The target was a YCII-related domain-containing protein from Pseudomonadota.

Target sequence: MKYLILIYGAESDWADLSPERAAEIMGAYGAYTEKLQAAGVFVAGDELDAVATAKSVRGVGGTQVVDGPFVDTKESLGGYYLIECATEAEALNWAKQAPTMLHGGGVELRPVMVR

Starting nanobody binder, numbered sequentially along the chain: QVQLVETGGGLVQAGGSLRLSCAASGRTSSPKVMAWFRQAPGTEREFVALIYFFGKGEYADSVKGRFVISRDNDKNMAYLQMNSLKSEDTAIYYCGARLSLMGGPPGSVGGVDYWGQGTQVTVSS

Backbone model:
């Protein structure tokens, strides 16, 4: 089954990162990505650009284009992983290992609908 | 999108020196990491050195003490000073740039977001 690991955080916490902290975060995400790949569960993942670059399309026929994220919250979507593993318990164990503790925020685990 | 162009490759005698340059261009801020990798025929691309945007460098064991990486953030340039060159340093040298916090390990191929086309370094005995 496929699962999204959606990485959320406040961009203000990112703005206050020291250079050394940024390097530590890059290393931690590197190790996490490598673990997912070695376990054979990695499908895709990437970092999203700043929330200010987002555009939301609304209205019937997609006629309204609004700058910014669809939901205006303190913690915004900053990245994602798509993983494939046998059980939700396994997917949750992977979600718990995401290195969000280094920059705050958290993750949302969302199953992809099986067809 | 970021474009990387390497210069400074060439033929040099063993024990000699070369300085490689990598120019990053595009509509983005300075890369968080700039790196050099190399690939000899019949081998996989291997890590040589990287430098973070704040000036800290990291090196492969095989080049420590001989190679020095540096960068100029105002010009979006990275440099690799290669000293005491050996025949085993012969390879195509690739510049890499990392823009993101997420991704593979910074010193791995998977940790690089953009690659240059490479420059040949040949060390003769």
């Amino acid at each position: 089954m496929k699962y999204l690991i959606l990485i959320y955080g406040a961009e203000s916490d990112w703005a206050d990162l020291s250079p050394e902290r940024a390097a530590e975060i890059m290393g931690a995400y590197g190790a996490y990505t490598e673990k997912l790949q070695a376990a054979g569960v990695f499908v895709a993942g990437d970092e999203l650009d700043a929330v200010a670059t987002a555009k939301s399309v609304r209205g019937v026929g997609g006629t309204q284009v609004v700058d910014g994220p669809f939901v205006d919250t303190k913690e915004s979507l900053g990245g994602y992983y798509l993983i494939e593993c046998a059980t939700e318990a396994e997917a949750l164990n992977w979600a718990k290992q995401a290195p969000t503790m280094l920059h705050g925020g958290g993750v949302e685990l969302r199953p992809v609908m099986v067809r | 999108q970021v474009q990387l162009v390497e210069t400074g490759g060439g033929l040099v005698q063993a024990g000699g020196s070369l300085r490689l340059s990598c120019a990053a261009s595009g509509r983005t801020s300075s890369p968080k990491v700039m790196a050099w990798f190399r690939q000899a025929p019949g081998t996989e691309r291997e890590f040589v050195a990287l430098i973070y945007f704040f000036g800290k460098g990291e090196y492969a064991d095989s080049v420590k003490g001989r190679f020095v990486i540096s960068r100029d953030n105002d010009k979006n340039m990275a440099y690799l000073q290669m000293n005491s060159l050996k025949s085993e340093d012969t390879a195509i040298y690739y510049c890499g740039a990392r823009l993101s916090l997420m991704g593979g390990p910074p010193g791995s191929v998977g940790g690089v977001d953009y690659w240059g086309q490479g420059t040949q370094v040949t060390v003769s005995s």

Binding was never measured; every structure and effect described here is a computational prediction.

In round 1, consider V33E with P106L, which together sharply worsened predicted binding. Binder Val33 (CDR1) and Pro106 (CDR3) had both rested against Met26 on a target helix, and the variant could not be placed reliably on the target. A charge beside that nonpolar side chain, or loss of proline's rigidity, may have been responsible. The starting design remained the reference, the best design so far.

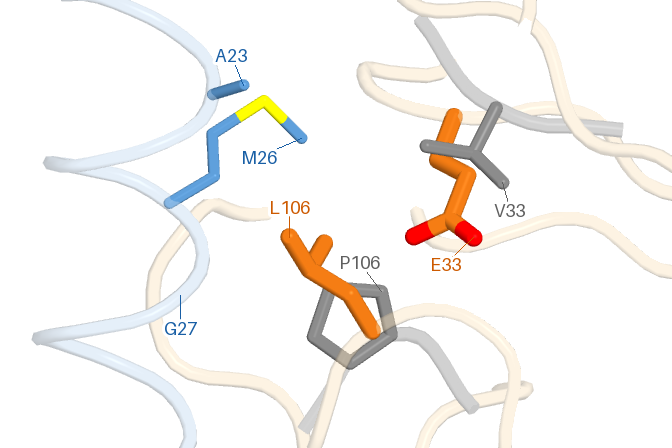
P106L and V33E near target Ala23, Met26 and Gly27, with old side chains gray, new ones orange and target residues blue. In every panel, a dashed line is a polar contact in that particular model; some don't hold up in repeat predictions, and the text doesn't count them.

In the presence of F53Y and M102L (round 2), predicted binding appeared diminished. Binder residue 53 (CDR2) only grazed the target in either form. Met102 (CDR3) had reached target Ile7, Tyr29, Asp46, Glu47, Gly79 and Tyr81, mostly strand residues. Leu102 kept the backbone hydrogen bond to Glu47 but lost Asp46, Gly79 and Tyr81. A shorter, branched side chain may have filled this pocket less well, although F53Y could have contributed. Neither swap was kept.

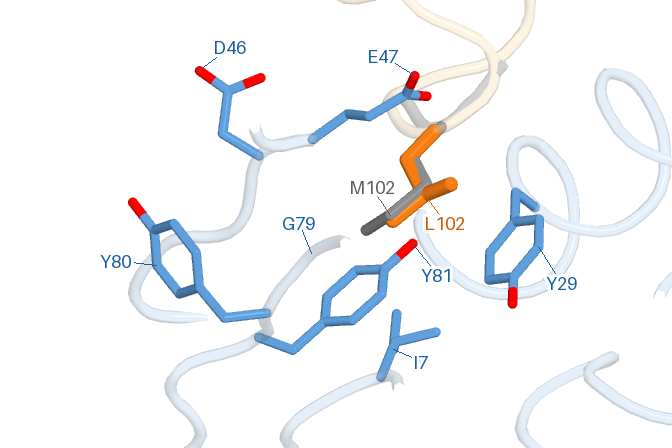
M102L among target Ile7, Tyr29, Asp46, Glu47, Gly79, Tyr80 and Tyr81.

In round 3, G104F was predicted to be favorable for binding. Binder Gly104 (CDR3) had merely brushed target Gly30 and Thr33, whereas Phe104 lay against Thr33 and Gln37 on the helix and Phe42 in a loop. The ring probably buried surface that glycine left uncovered, outweighing a lost contact between binder Tyr52 and target Ala23. This design became the reference.

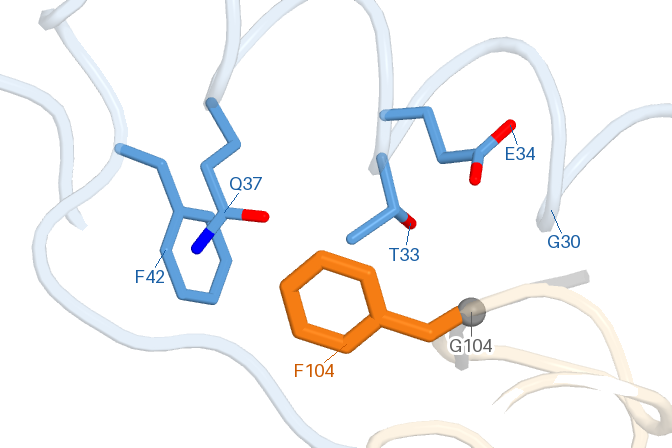
G104F beside target Gly30, Thr33, Glu34, Gln37 and Phe42.

In round 4, F104S probably left the binder holding the target less tightly, according to the prediction. Ser104 only skimmed target Gly30, Thr33 and Gln37 and did not reach Phe42. Binder Tyr52 regained target Ala23 and binder Arg98 met target Met26, but a small polar side chain apparently could not replace the ring. Phe104 stayed.

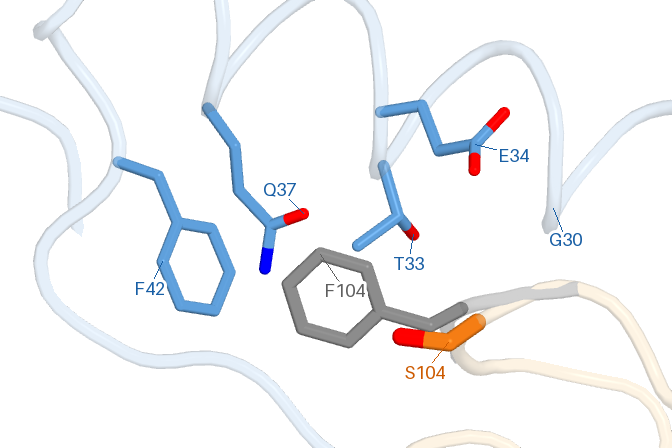
F104S beside target Gly30, Thr33, Glu34, Gln37 and Phe42.

With V33A and Y52A introduced in round 5, the predicted affinity fell. Binder Ala33 still contacted target Met26, as valine had. Ala52 (CDR2), however, scarcely reached the Met26 that tyrosine had covered, and nearby binder Phe54 lost target Ala23. Thinner packing over the helix was a likely cause, though the swaps were not separated. Both were dropped.

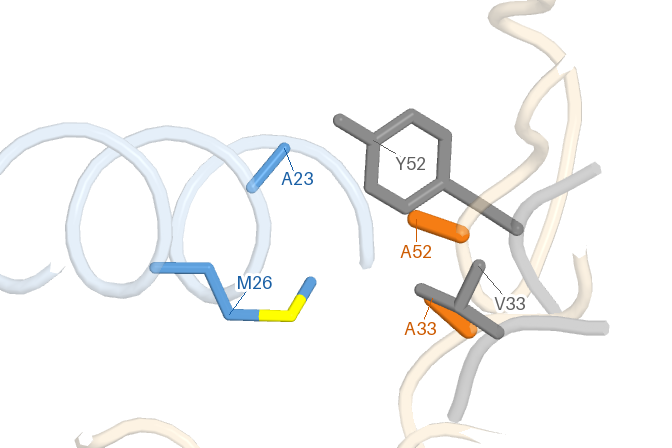
Y52A and V33A near target Ala23 and Met26.

When Y52H and S100D were introduced into the reference in round 6, predicted binding was greatly weakened. No dependable complex emerged. Binder Ser100 (CDR3) had sat against target Glu47, next to Asp46, so aspartate may have been repelled by these acidic residues. Histidine also offered target Met26 a smaller, more polar ring than Tyr52 had. The reference was unchanged.

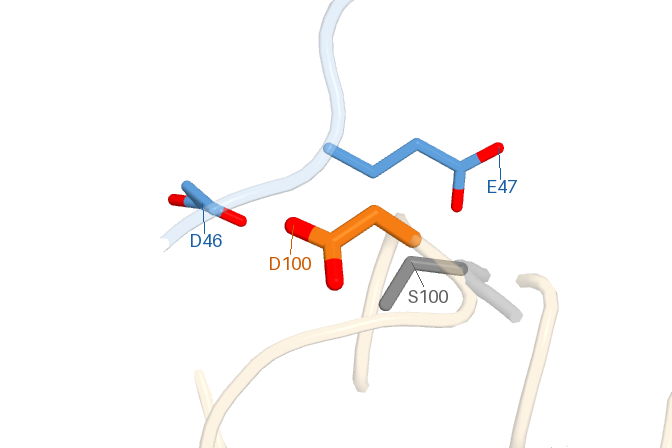
S100D next to target Asp46 and Glu47.

In round 7, consider F104Y with P106I, which together worsened predicted binding substantially. Binder Tyr104 covered the same target residues as phenylalanine (Thr33, Gln37 and Phe42). Ile106 even reached target Met26, whereas Pro106 made no persistent contact in this reference. The contacts therefore did not explain the loss, and the pair was discarded.

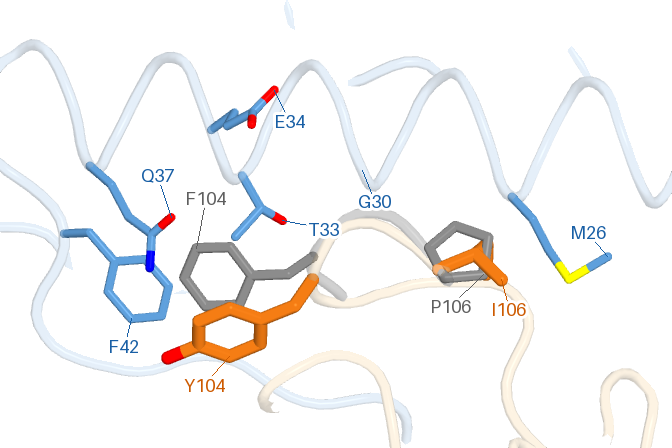
F104Y and P106I with target Met26, Gly30, Thr33, Glu34, Gln37 and Phe42.

In the presence of Y52N and P106R (round 8), predicted binding appeared severely diminished. The binder had no well-defined position on the target. Asn52 removed the aromatic ring that had covered target Met26, while Arg106 put a long, charged side chain in place of a proline that may have shaped CDR3. Either could have been the cause, and neither was retained.

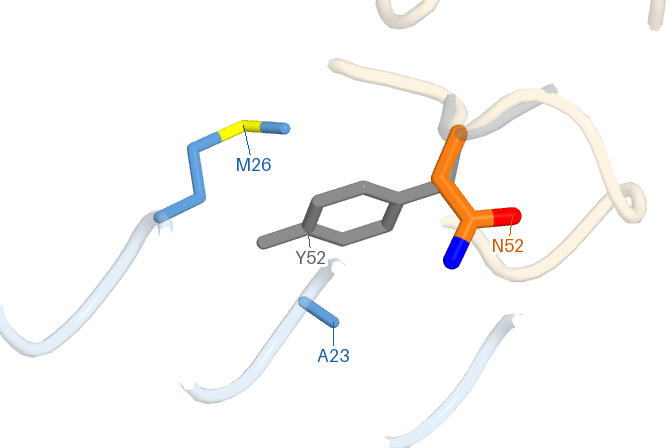
Y52N near target Ala23 and Met26, with the variant laid onto the earlier design's pose.

In round 9, F104Y alone was unfavorable for predicted binding. Binder Tyr104 kept target Thr33 and formed a hydrogen bond to Gln37, but no longer lay against Phe42; binder Leu101 also lost target Ala22. The polar contact apparently did not repay the lost nonpolar packing. The decline was smaller than in round 7, suggesting that P106I had added a cost there. Phe104 was retained.

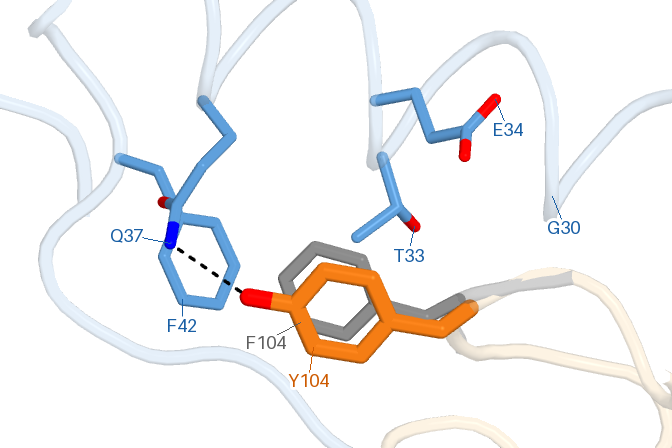
F104Y beside target Gly30, Thr33, Glu34, Gln37 and Phe42.

In round 10, F104G with G110D probably left the binder attached far less tightly, as modelled. The prediction settled on no reliable arrangement. Removing binder Phe104 gave up its packing on target Thr33, Gln37 and Phe42, but the starting design had formed an interface with glycine there. This pointed to G110D as an additional burden. Binder Gly110 (CDR3) had no lasting target contact, so the effect may have run through loop conformation or charge. Both swaps were rejected.

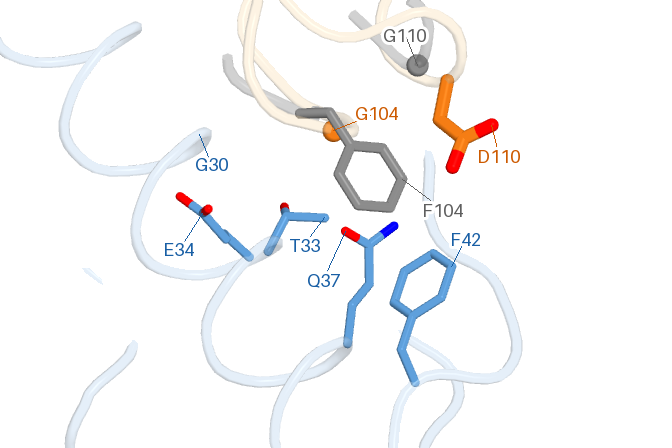
F104G and G110D, with target Gly30, Thr33, Glu34, Gln37 and Phe42 drawn.

With G103N and P106M introduced in round 11, the predicted affinity fell steeply. No credible complex was obtained. Binder Gly103 (CDR3) had used its backbone to hydrogen-bond with the backbone of target Gly30 and with Thr33. So close an approach to the helix may have left no room for asparagine, although Pro106 was replaced at the same time. The reference stood.

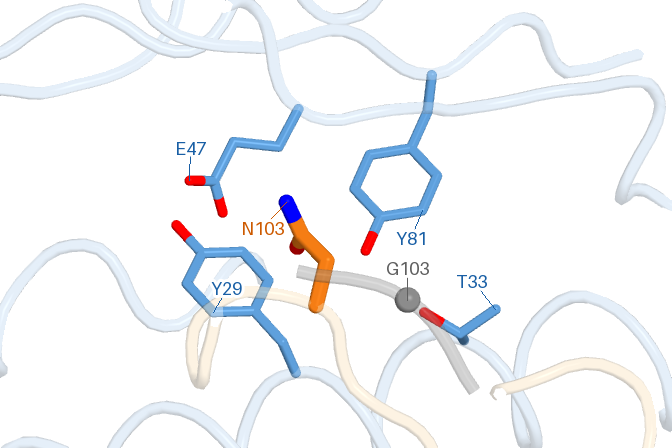
G103N near target Tyr29, Thr33, Glu47 and Tyr81, with the variant laid onto the earlier design's pose.

When R98N and P105A were introduced into the reference in round 12, predicted binding was strongly weakened. The binder's placement became uncertain. Its Arg98 (CDR3) had only lightly touched target Met26, while Pro105 (CDR3) had sat on target Gly30 and Glu34. Glycine leaves an opening on a helix face that a proline ring can cover, so alanine may have cost both fit and rigidity. The share due to R98N was unresolved, and neither swap was kept.

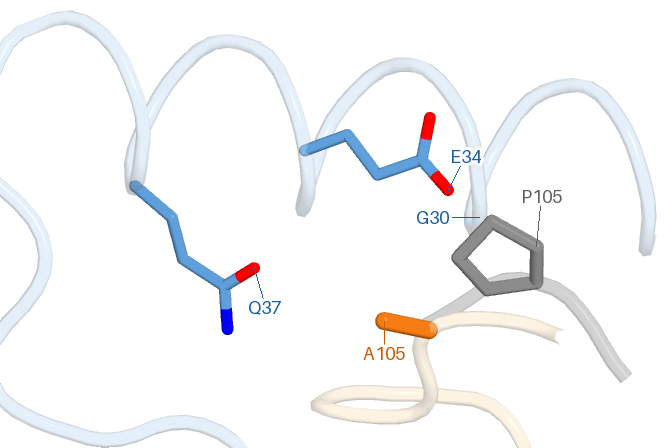
P105A near target Gly30, Glu34 and Gln37.

In round 13, consider G103S, which by itself greatly worsened predicted binding. The backbone hydrogen bonds from binder Gly103 to target Gly30 and Thr33 gave way to a model with no trustworthy interface. Because serine is so small, the position seemed to need glycine, either for lack of space or for a backbone conformation that other residues adopt poorly. Gly103 stayed.

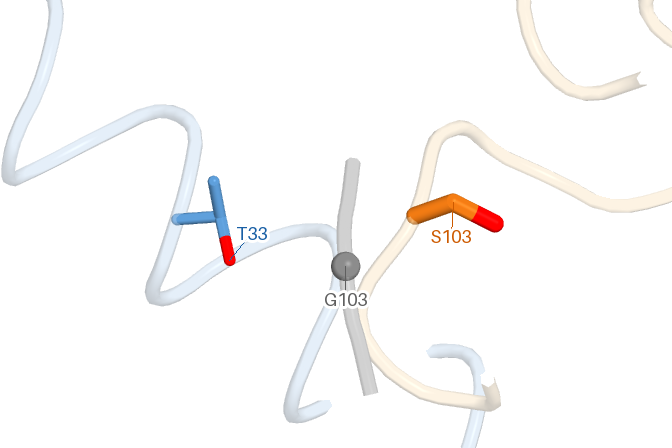
G103S beside target Thr33.

In the presence of L101R and G103N (round 14), predicted binding appeared heavily diminished. The complex could not be modelled with confidence. Binder Leu101 (CDR3) had nestled among target Trp14, Ala22, Ile25 and Met26, with a backbone hydrogen bond to Glu47. Arginine seemed ill suited to that hydrophobic patch, but replacing Gly103 might have sufficed alone, as in round 13. The pair was dropped.

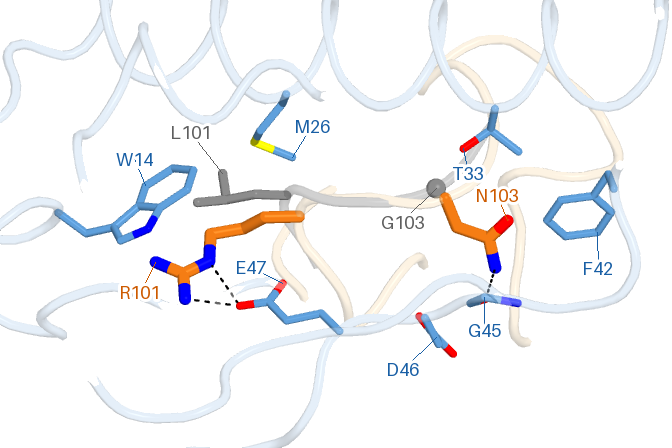
L101R and G103N among target Trp14, Met26, Thr33, Phe42, Gly45, Asp46 and Glu47.

In round 15, S100A with G107E was favorable for binding in the prediction. Binder Ala100 lay against target Glu47 as serine had, and residue 107 (CDR3) stayed clear of the target in both forms. New contacts arose elsewhere: binder Tyr52 with target Ala23, binder Phe54 with target Glu20, and binder Arg98 with target Met26. The binder may have seated more closely along the helix, but neither swap could be credited individually. Both entered the reference.

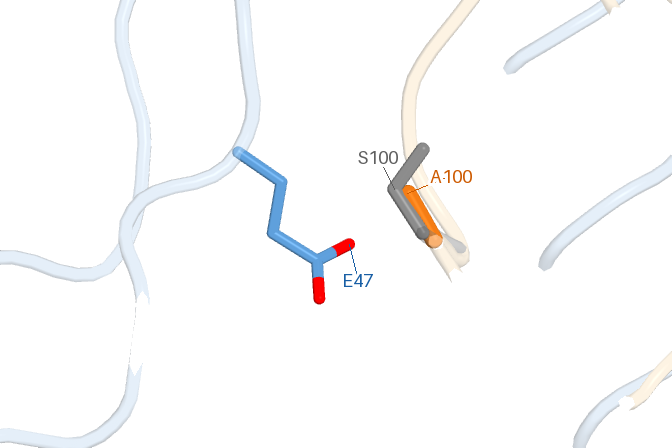
S100A next to target Glu47.

In round 16, F53S with L101I probably left the binder gripping the target more tightly, according to the model. Binder Ser53 only grazed target Pro19, on which Phe53 had rested in this reference. Ile101 preserved the contacts with target Trp14 and Ile25 and the backbone hydrogen bond to Glu47, while exchanging Ala22 for Met26. Isoleucine's branching may have suited the hydrophobic patch, or removing the ring at 53 may have eased the fit. Both swaps were carried forward.

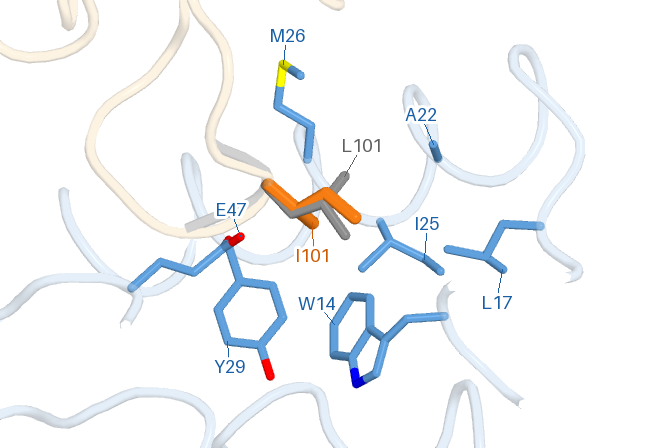
L101I among target Trp14, Leu17, Ala22, Ile25, Met26, Tyr29 and Glu47.

With R98Y introduced in round 17, the predicted affinity fell sharply. Binder Tyr98 contacted target Met26 just as arginine had, but other contacts shifted. Binder Met102 lost target Ile7 while gaining Asp46 and Tyr80, and a salt bridge between binder Arg27 (CDR1) and target Asp49 disappeared. Arginine may have supported the arrangement of the loops, or its charge may have complemented this acidic site; tyrosine, like the earlier asparagine, lacked both its flexible reach and its charge. Arg98 was kept.

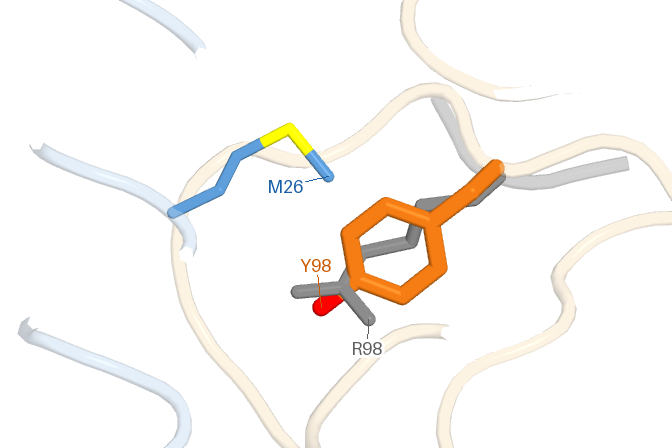
R98Y beside target Met26.

When G103L and F104Y were introduced into the reference in round 18, predicted binding was drastically weakened. No convincing bound structure resulted. Leucine added bulk where the binder's Gly103 backbone had met target Gly30 and Thr33, and tyrosine altered the ring lying on target Thr33, Gln37 and Phe42. Given the milder effect of F104Y alone, losing glycine was probably the larger problem. Neither swap was adopted.

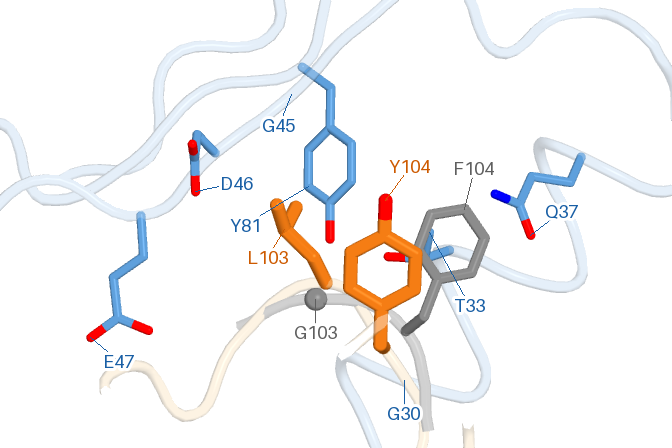
G103L and F104Y among target Gly30, Thr33, Gln37, Gly45, Asp46, Glu47 and Tyr81.

In round 19, consider Y52S with F54Y, which together worsened predicted binding considerably. Binder Ser52 lost tyrosine's contact with target Ala23, and Tyr54 (CDR2) kept target Pro19 and Ala23 but not Glu20. Farther away, the binder's Arg27 salt bridge to target Asp49, its Gly103 hydrogen bond to target Gly30 and its Pro106 contact with target Met26 all vanished. The CDR2 rings may thus have helped to orient the whole binder. The reference was retained.

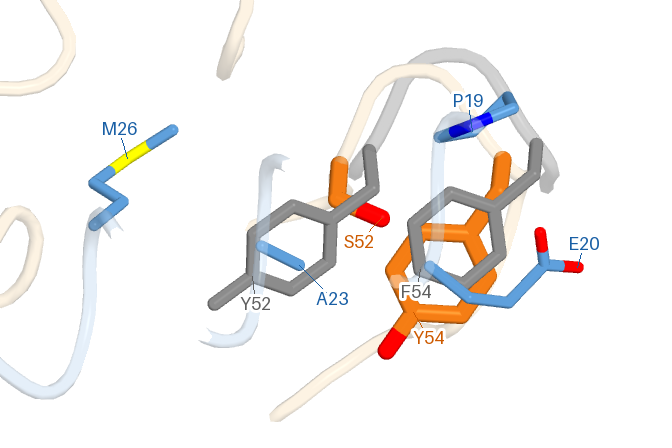
F54Y and Y52S near target Pro19, Glu20, Ala23 and Met26.

The best design was that of round 16, carrying F53S, S100A, L101I, G104F and G107E. It was predicted to bind far better than the starting design, with a confidently modelled interface.

Final sequence: QVQLVETGGGLVQAGGSLRLSCAASGRTSSPKVMAWFRQAPGTEREFVALIYSFGKGEYADSVKGRFVISRDNDKNMAYLQMNSLKSEDTAIYYCGARLAIMGFPPESVGGVDYWGQGTQVTVSS

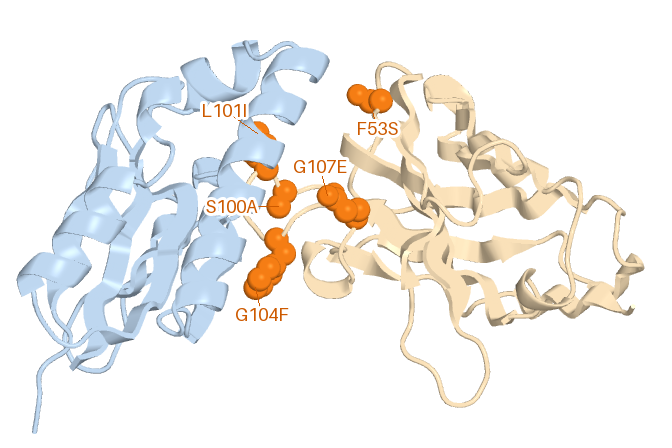
The whole final complex, with the target pale blue, the binder pale orange and side chains that differ from the start as orange spheres.

The predictions favored a binder whose CDR3 joined the target's helix to its neighboring strands. At the binder's core positions, they preferred a branched hydrophobic residue at 101 against target Trp14, Ile25 and Met26, and methionine at 102 reaching target Ile7, Tyr29, Gly79 and Tyr81, both with backbone hydrogen bonds to target Glu47. Glycine suited 103, against target Gly30 and Thr33, and phenylalanine suited 104, against target Thr33, Gln37 and Phe42. Around this core, the favored binder had a small uncharged residue at 100, prolines at 105 and 106, and aromatic Tyr52 and Phe54 on the helix near target Ala23. Its Lys32, Val33 and Arg98 met target Met26, and its Arg27 paired with target Asp49.

Single swaps argued against serine at binder position 103, serine or tyrosine at 104, and tyrosine at 98. Paired swaps, less conclusively, argued against any larger side chain at 103, leucine at 102, shrinking Tyr52, replacing either proline, or placing charge at 33, 100, 101 or 110. An added hydrogen bond or contact did not by itself improve predicted binding; the favored designs covered the target's nonpolar surface while preserving the backbone hydrogen bonds of CDR3.